The target is the bacterial ribonuclease VapC.

Target sequence: MSAEPWFVDTNVLVYIFDDDSPRKQKVARELLDEEADRIVLSTQVLSEFYVTVTRKLARPLSTDRAIEALDALCDLPIHTLGTEVVRLAVRRSARSQVSYWDALIIETALAAGATVLLTEDLQDGQKFGDLRVANPLLGRPT

Starting minibinder: MSIGGLTESELEKRREKEKLLLKLAIKRLFTVAKYFDADNEEDKEERDRLLAEVAEQEEEVRAA

Computed backbone of the complex, before any changes:
């Protein structure tokens, strides 16, 4: 029986390449190494990853190195973000205090079948249906 | 019992193959992360060697 999926937000992946944040890097590396069979990403996460590692790190990746990293990430389970997720995100943000961009991450994680969303950017422990937000810097989810 | 030609043993082998490929993908990612800013020939050669080793292992797993 497969483990229940955990959706990983972009910044958690970026920490792997952030030598200036070694504690976050260690947490992210251990998460991927120890929980590989739970990890699910999305096409939006891959796009954001590329922009972030090539433009926003203190030591940015070259295009060639970012392509190599993306090729490795593409061998993990990837949820393709479709138009229905966009529509659900619009409705969620219209009904609640959650920004559109946060609503998009939440709806994508739900559509991917994840029970945990790993991110720093929402409140740890917050629930959206069967999805629970977990900040991986505060400990591994149970 | 098999359905569509796959036994329980064949399904278990397929699951193990998938897990091995996931672990190799993670190893490849970590290799890129360790050497992405390599600026000397020794580190560049080690990066290339490790990436080639992972690719060989991936090919072997897929062929098994």
């Amino acid at each position: 029986m497969s483990a229940e999926p955990w959706f990983v937000d972009t910044n958690v992946l970026v920490y792997i390449f952030d030598d200036d944040s070694p504690r976050k890097q260690k947490v992210a590396r251990e998460l991927l190494d120890e929980e590989a069979d739970r990890i699910v990403l999305s096409t939006q996460v891959l796009s954001e990853f590329y922009v972030t590692v090539t433009r926003k790190l203190a030591r940015p990746l070259s295009t060639d190195r970012a392509i190599e990293a993306l090729d490795a990430l593409c061998d993990l389970p990837i949820h393709t973000l479709g138009t229905e997720v966009v529509r659900l995100a619009v409705r969620r943000s219209a009904r609640s205090q959650v920004s559109y961009w946060d609503a998009l991450i939440i709806e994508t994680a739900l559509a991917a079948g994840a029970t945990v969303l790993l991110t720093e950017d929402l409140q740890d422990g917050q629930k959206f249906g069967d999805l629970r937000v977990a900040n991986p810097l505060l400990g591994r989810p149970t | 019992m098999s359905i569509g030609g796959l036994t329980e043993s064949e399904l278990e082998k397929r699951r193990e193959k998938e897990k091995l490929l996931l672990k190799l993908a993670i190893k490849r990612l970590f290799t890129v992360a360790k050497y992405f800013d390599a600026d000397n020939e020794e580190d560049k050669e080690e990066r290339d060697r490790l990436l080639a080793e992972v690719a060989e292992q991936e090919e072997e797993v897929r062929a098994a």

Every structure and every change in binding described here is predicted by computer, not measured.

## Mutant 1

Problem: The binder's A25, in its first helix, grazes the target's A72, D75 and L76. Is A to K at position 25 a predicted improvement over the working design, here the starting sequence?

Solution: No, it is a large step backward. K25 hydrogen-bonds to the backbone of target D75, but binder L22, L29 and F36 each lose a contact. Lysine may be too long for this gap. The mutation is dropped.

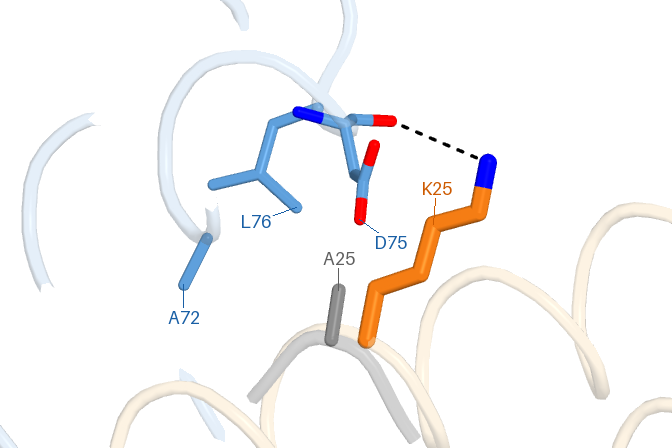
A to K at position 25 beside target A72, D75 and L76, with the old side chain gray, the new one orange and the target blue. Dashes in these pictures mark polar contacts in a single prediction; the text follows the consensus of the predictions, so the two can differ.

## Mutant 2

Problem: Binder A33 rests against the target's I16 and F17. Does A to I at position 33 hold the target more firmly in the model?

Solution: No, less firmly. I33 keeps F17 but loses I16, as does binder F30. The branched side chain probably props the helix away from this hydrophobic patch, and alanine stays.

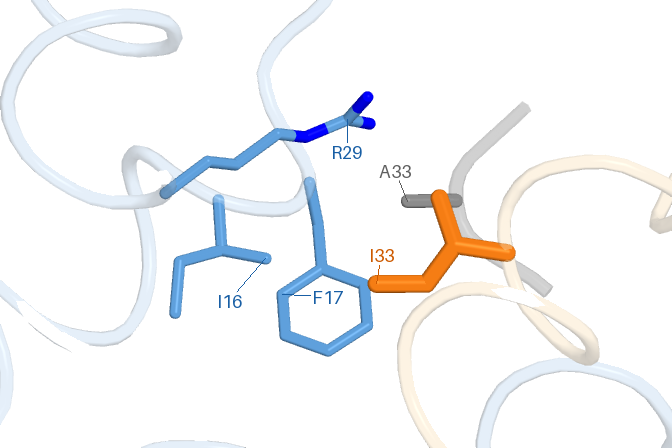
A to I at position 33, with target I16, F17 and R29.

## Mutant 3

Problem: Binder I26 sits against the target's L32 and L76. Does I to M at position 26 leave predicted affinity intact?

Solution: No, it drops. M26 keeps both partners and adds target A36 and I39, so the contacts do not explain the loss. Flexible methionine may cost more to hold in place. Isoleucine stays.

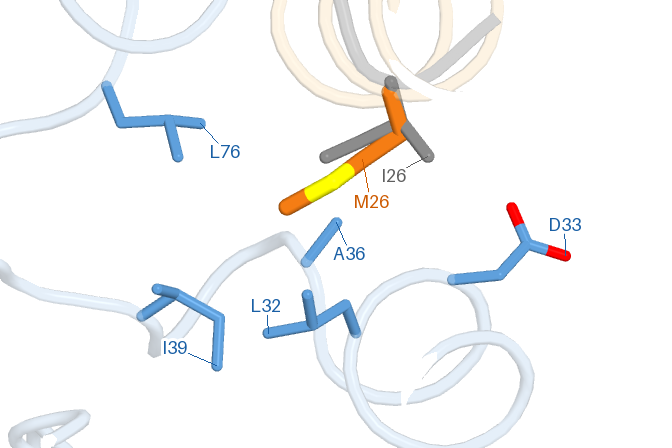
I to M at position 26, with target L32, D33, A36, I39 and L76.

## Mutant 4

Problem: Binder F30 lies against the target's I16, R29, L32 and D33. Would F to Y at position 30 hurt binding?

Solution: Yes, it is predicted to hurt badly. Y30 hydrogen-bonds to the backbone of target R29 but loses I16. Accommodating the hydroxyl probably pulls the ring off its hydrophobic partner. Phenylalanine stays.

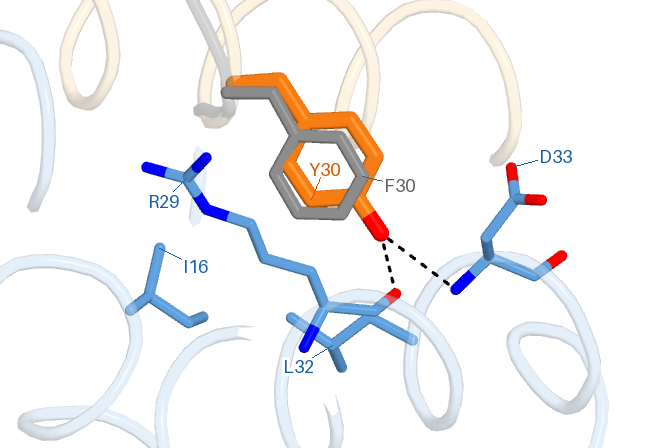
F to Y at position 30, with target I16, R29, L32 and D33.

## Mutant 5

Problem: Near F30, binder V32 touches the target's E68 and A69. What happens to predicted affinity with F to E at position 30 and V to H at position 32?

Solution: It falls steeply, and the binder cannot be placed reliably. A negative charge near target I16 and D33 is a plausible cause, though histidine may contribute. Neither is kept.

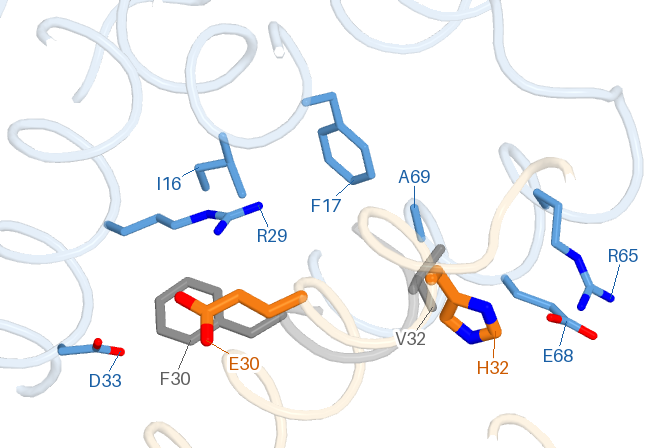
F to E at position 30 and V to H at position 32, with target I16, F17, R29, D33, R65, E68 and A69.

## Mutant 6

Problem: Binder L29 nestles among the target's F17, A69, A72 and L73, a helical turn from the lightly touching A25. Do A to G at position 25 and L to A at position 29 improve on the working design?

Solution: No, they are a large predicted setback, with an uncertain binding position. Alanine likely leaves the pocket empty, and glycine may loosen the helix. Both are discarded.

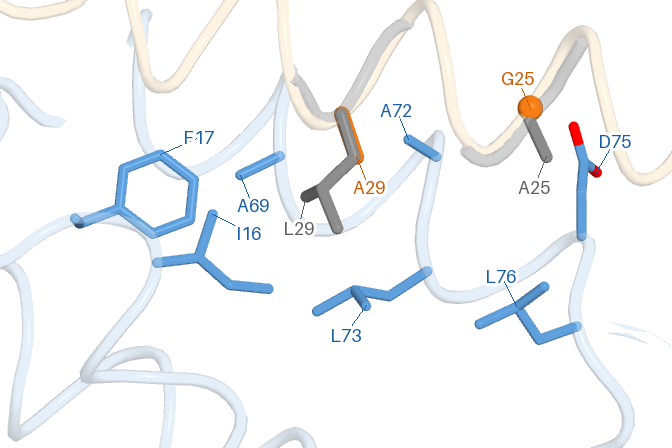
A to G at position 25 and L to A at position 29, laid onto the earlier design's pose, with target I16, F17, A69, A72, L73, D75 and L76.

## Mutant 7

Problem: Binder T31, in the first helix, makes no lasting contact with the target. Does T to V at position 31 give a firmer modelled grip?

Solution: Yes, a firmer one. V31 has no lasting target contact either, so contacts cannot explain the gain. Replacing a hydroxyl with a methyl may steady the binder's own fold. This becomes the working design.

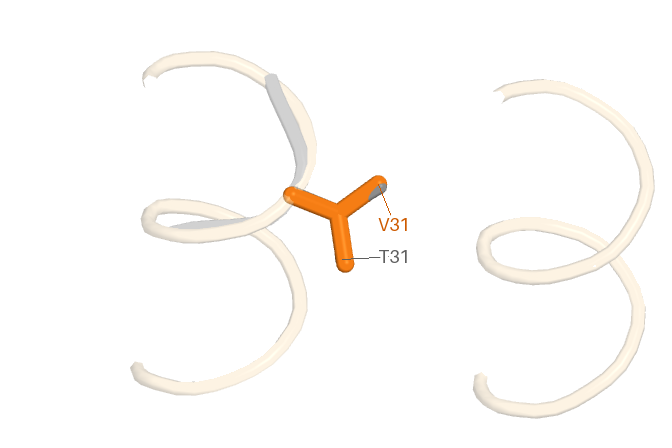
T to V at position 31, with no target residue near enough to draw.

## Mutant 8

Problem: Binder I26 and F30 together cover target L32 and nearby residues. Do I to N at position 26 and F to H at position 30 preserve predicted affinity?

Solution: No, it drops sharply, and no dependable complex emerges. Polar groups probably make poor cover for this hydrophobic surface, though the two effects cannot be separated. Neither is adopted.

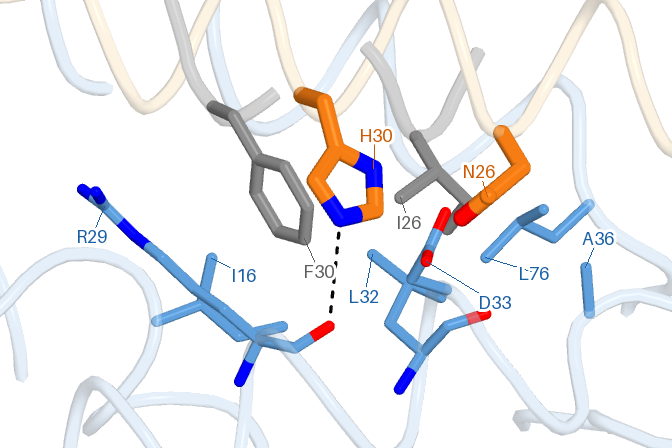
I to N at position 26 and F to H at position 30, with target I16, R29, L32, D33, A36 and L76.

## Mutant 9

Problem: Binder F30 reaches target I16 and L32 from within a helix. Would F to P at position 30 harm binding?

Solution: Yes, severe harm is predicted, and the binder's placement is uncertain. Proline removes the aromatic ring and lacks the backbone NH that a helix needs, so it likely damages both packing and fold. F30 remains.

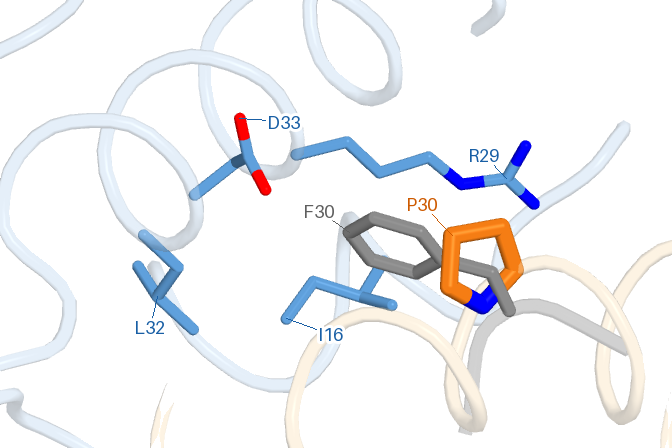
F to P at position 30, with target I16, R29, L32 and D33.

## Mutant 10

Problem: Binder L29 occupies the pocket by target F17 and L73. How does predicted affinity respond to L to P at position 29?

Solution: It plunges, with no trustworthy bound arrangement. Proline probably underfills the pocket and kinks the helix. The working design stands.

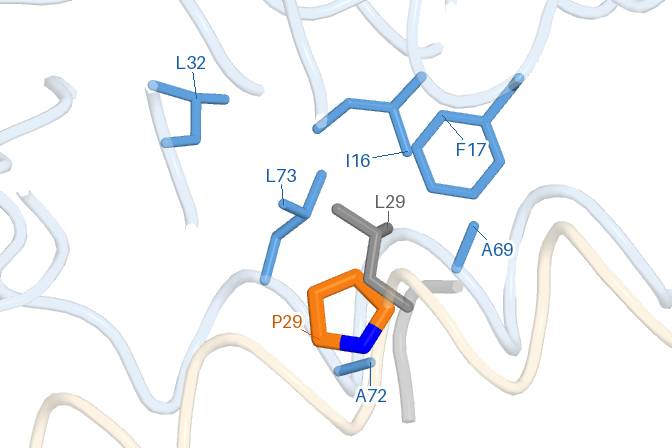
L to P at position 29, with target I16, F17, L32, A69, A72 and L73.

## Mutant 11

Problem: With V31 beside it, binder F30 still meets target I16, R29, L32 and D33. Is F to Y at position 30 a predicted improvement in this setting?

Solution: No, it is again a large step backward. Y30 hydrogen-bonds to target D33 and the R29 backbone but loses I16 and L32, while binder K19 loses its salt bridge to target D37. The hydrogen bonds apparently cannot repay the lost packing, and tyrosine is dropped.

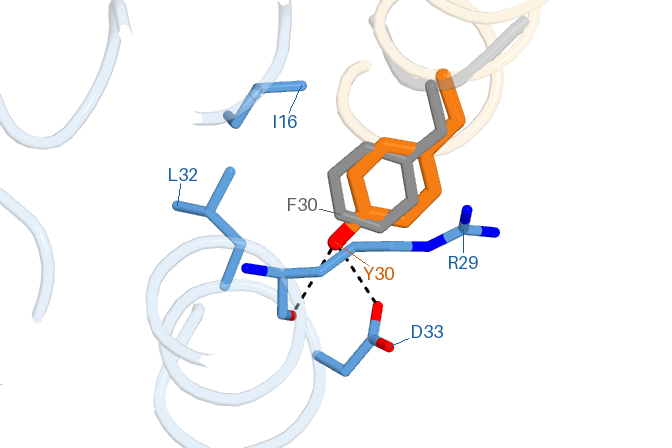
F to Y at position 30, with target I16, R29, L32 and D33.

## Mutant 12

Problem: Binder R28 leans on target A72 and forms a salt bridge with D75. Does R to A at position 28 leave the target more firmly bound in the model?

Solution: No, less firmly. A28 only brushes A72, and binder A33 loses target I16. The missing charge pair and reduced packing likely account for the decline. Arginine stays.

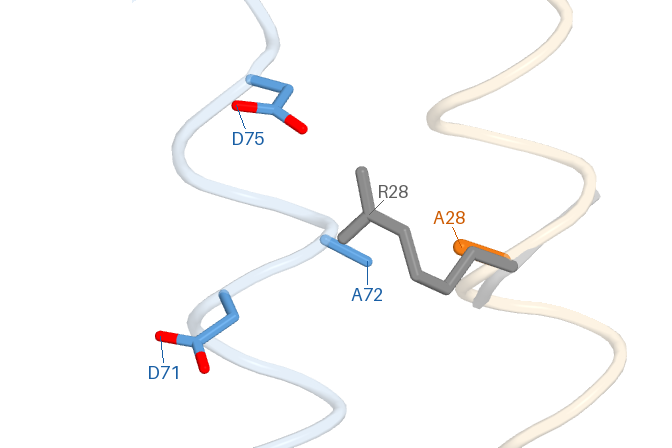
R to A at position 28, with target D71, A72 and D75.

## Mutant 13

Problem: Binder I26 touches target L32 and L76, and binder L29 touches F17, A69, A72 and L73. Does predicted affinity survive I to M at position 26 with L to W at position 29?

Solution: No, it drops greatly. M26 adds target A36, and W29 reaches F49, but both W29 and binder R28 lose A72. Tryptophan may be too bulky, although methionine alone was already unfavorable. Both are dropped.

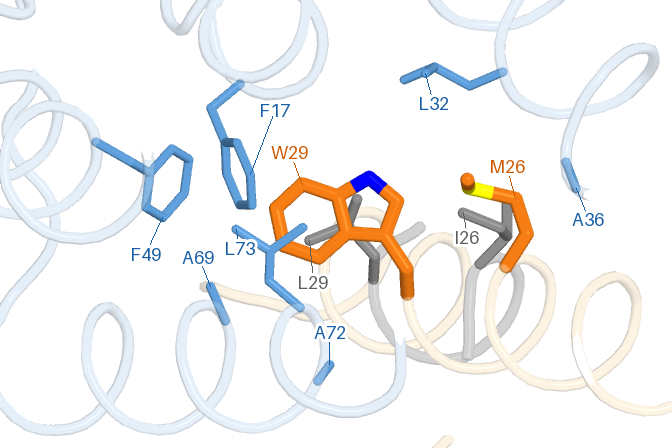
I to M at position 26 and L to W at position 29, with target F17, L32, A36, F49, A69, A72 and L73.

## Mutant 14

Problem: Binder F30 spans target I16, R29, L32 and D33, while E58, in the binder's second helix, lies near the like-charged target D75. Would F to M at position 30 with E to L at position 58 hurt binding?

Solution: Yes, the pair is predicted to hurt. M30 retains only I16 and R29, and L58 makes no stable target contact. Losing the broad ring may outweigh any relief from repulsion, but neither mutation is tested alone. Neither carries forward.

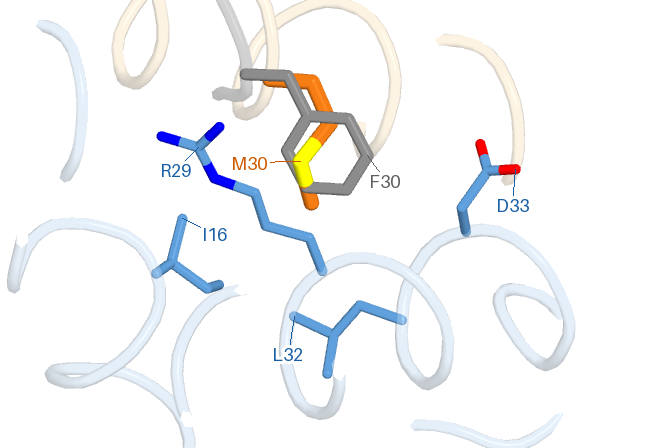
F to M at position 30, with target I16, R29, L32 and D33.

## Mutant 15

Problem: Binder L22 touches target A36, D37 and L76, and binder L29 sits in the pocket by F17 and L73. What happens to predicted affinity with L to A at position 22 and L to F at position 29?

Solution: It rises. A22 only skims its former partners, while F29 keeps all of leucine's and adds target L13, I16, L32 and F49. Binder R62 gains a salt bridge with target D75. A fuller pocket is a plausible reason, though the smaller A22 may also help the helix settle. Both join the working design.

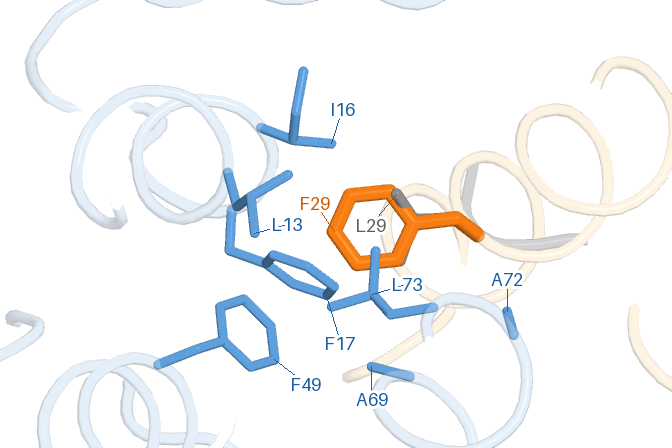
L to F at position 29, with target L13, I16, F17, F49, A69, A72 and L73.

## Mutant 16

Problem: Binder A33 meets target I16 and F17, while D43, in the binder's second helix, has no regular target partner. Do A to V at position 33 and D to E at position 43 improve on the working design?

Solution: No, they are a large predicted setback. V33 loses I16, as isoleucine did, binder F29 loses target L13, and the R62 salt bridge disappears. E43 finds no steady partner, so crowding at position 33 is the likelier cause, though unproven. Both are discarded.

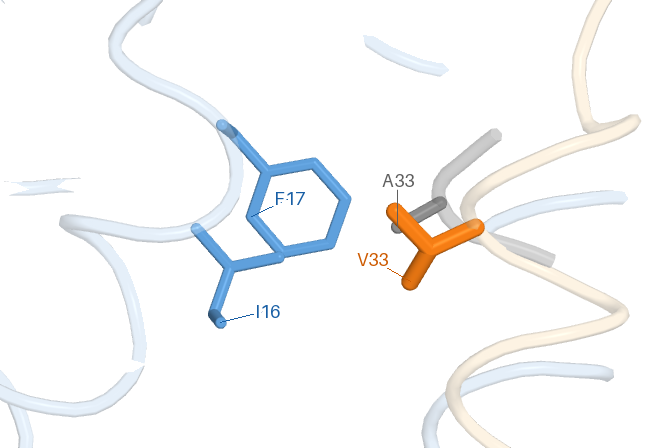
A to V at position 33, with target I16 and F17.

## What VapC wants from a binder

The best design is mutant 15, which carries A22, F29 and V31 and is predicted to bind better than the starting design, with a confidently modelled interface.

Final sequence: MSIGGLTESELEKRREKEKLLAKLAIKRFFVVAKYFDADNEEDKEERDRLLAEVAEQEEEVRAA

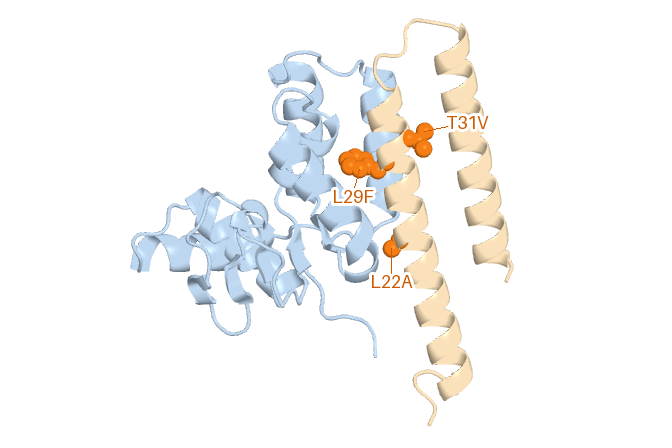
The final complex, with the target pale blue, the binder pale orange and side chains that differ from the start as orange spheres.

The predictions favor an unbroken helix with a closely fitted hydrophobic face. On the binder, F29 fills the pocket lined by target L13, F17, F49 and L73, F30 covers target I16 and L32, and I26 lies against target L32 and L76. Binder positions 25 and 33 do best with small alanine side chains, and R28 supplies a positive charge opposite target D75.

Binder V32 and F36 add packing around target F17, and binder D37 pairs with target R59, although their individual worth is untested. Away from the contact surface, valine is favored over threonine at binder position 31.

The predictions argue against proline at binder positions 29 and 30, polar replacements for F30, and extra bulk at positions 25 and 33. Added contacts or hydrogen bonds are no guarantee of a gain, especially when they displace hydrophobic packing.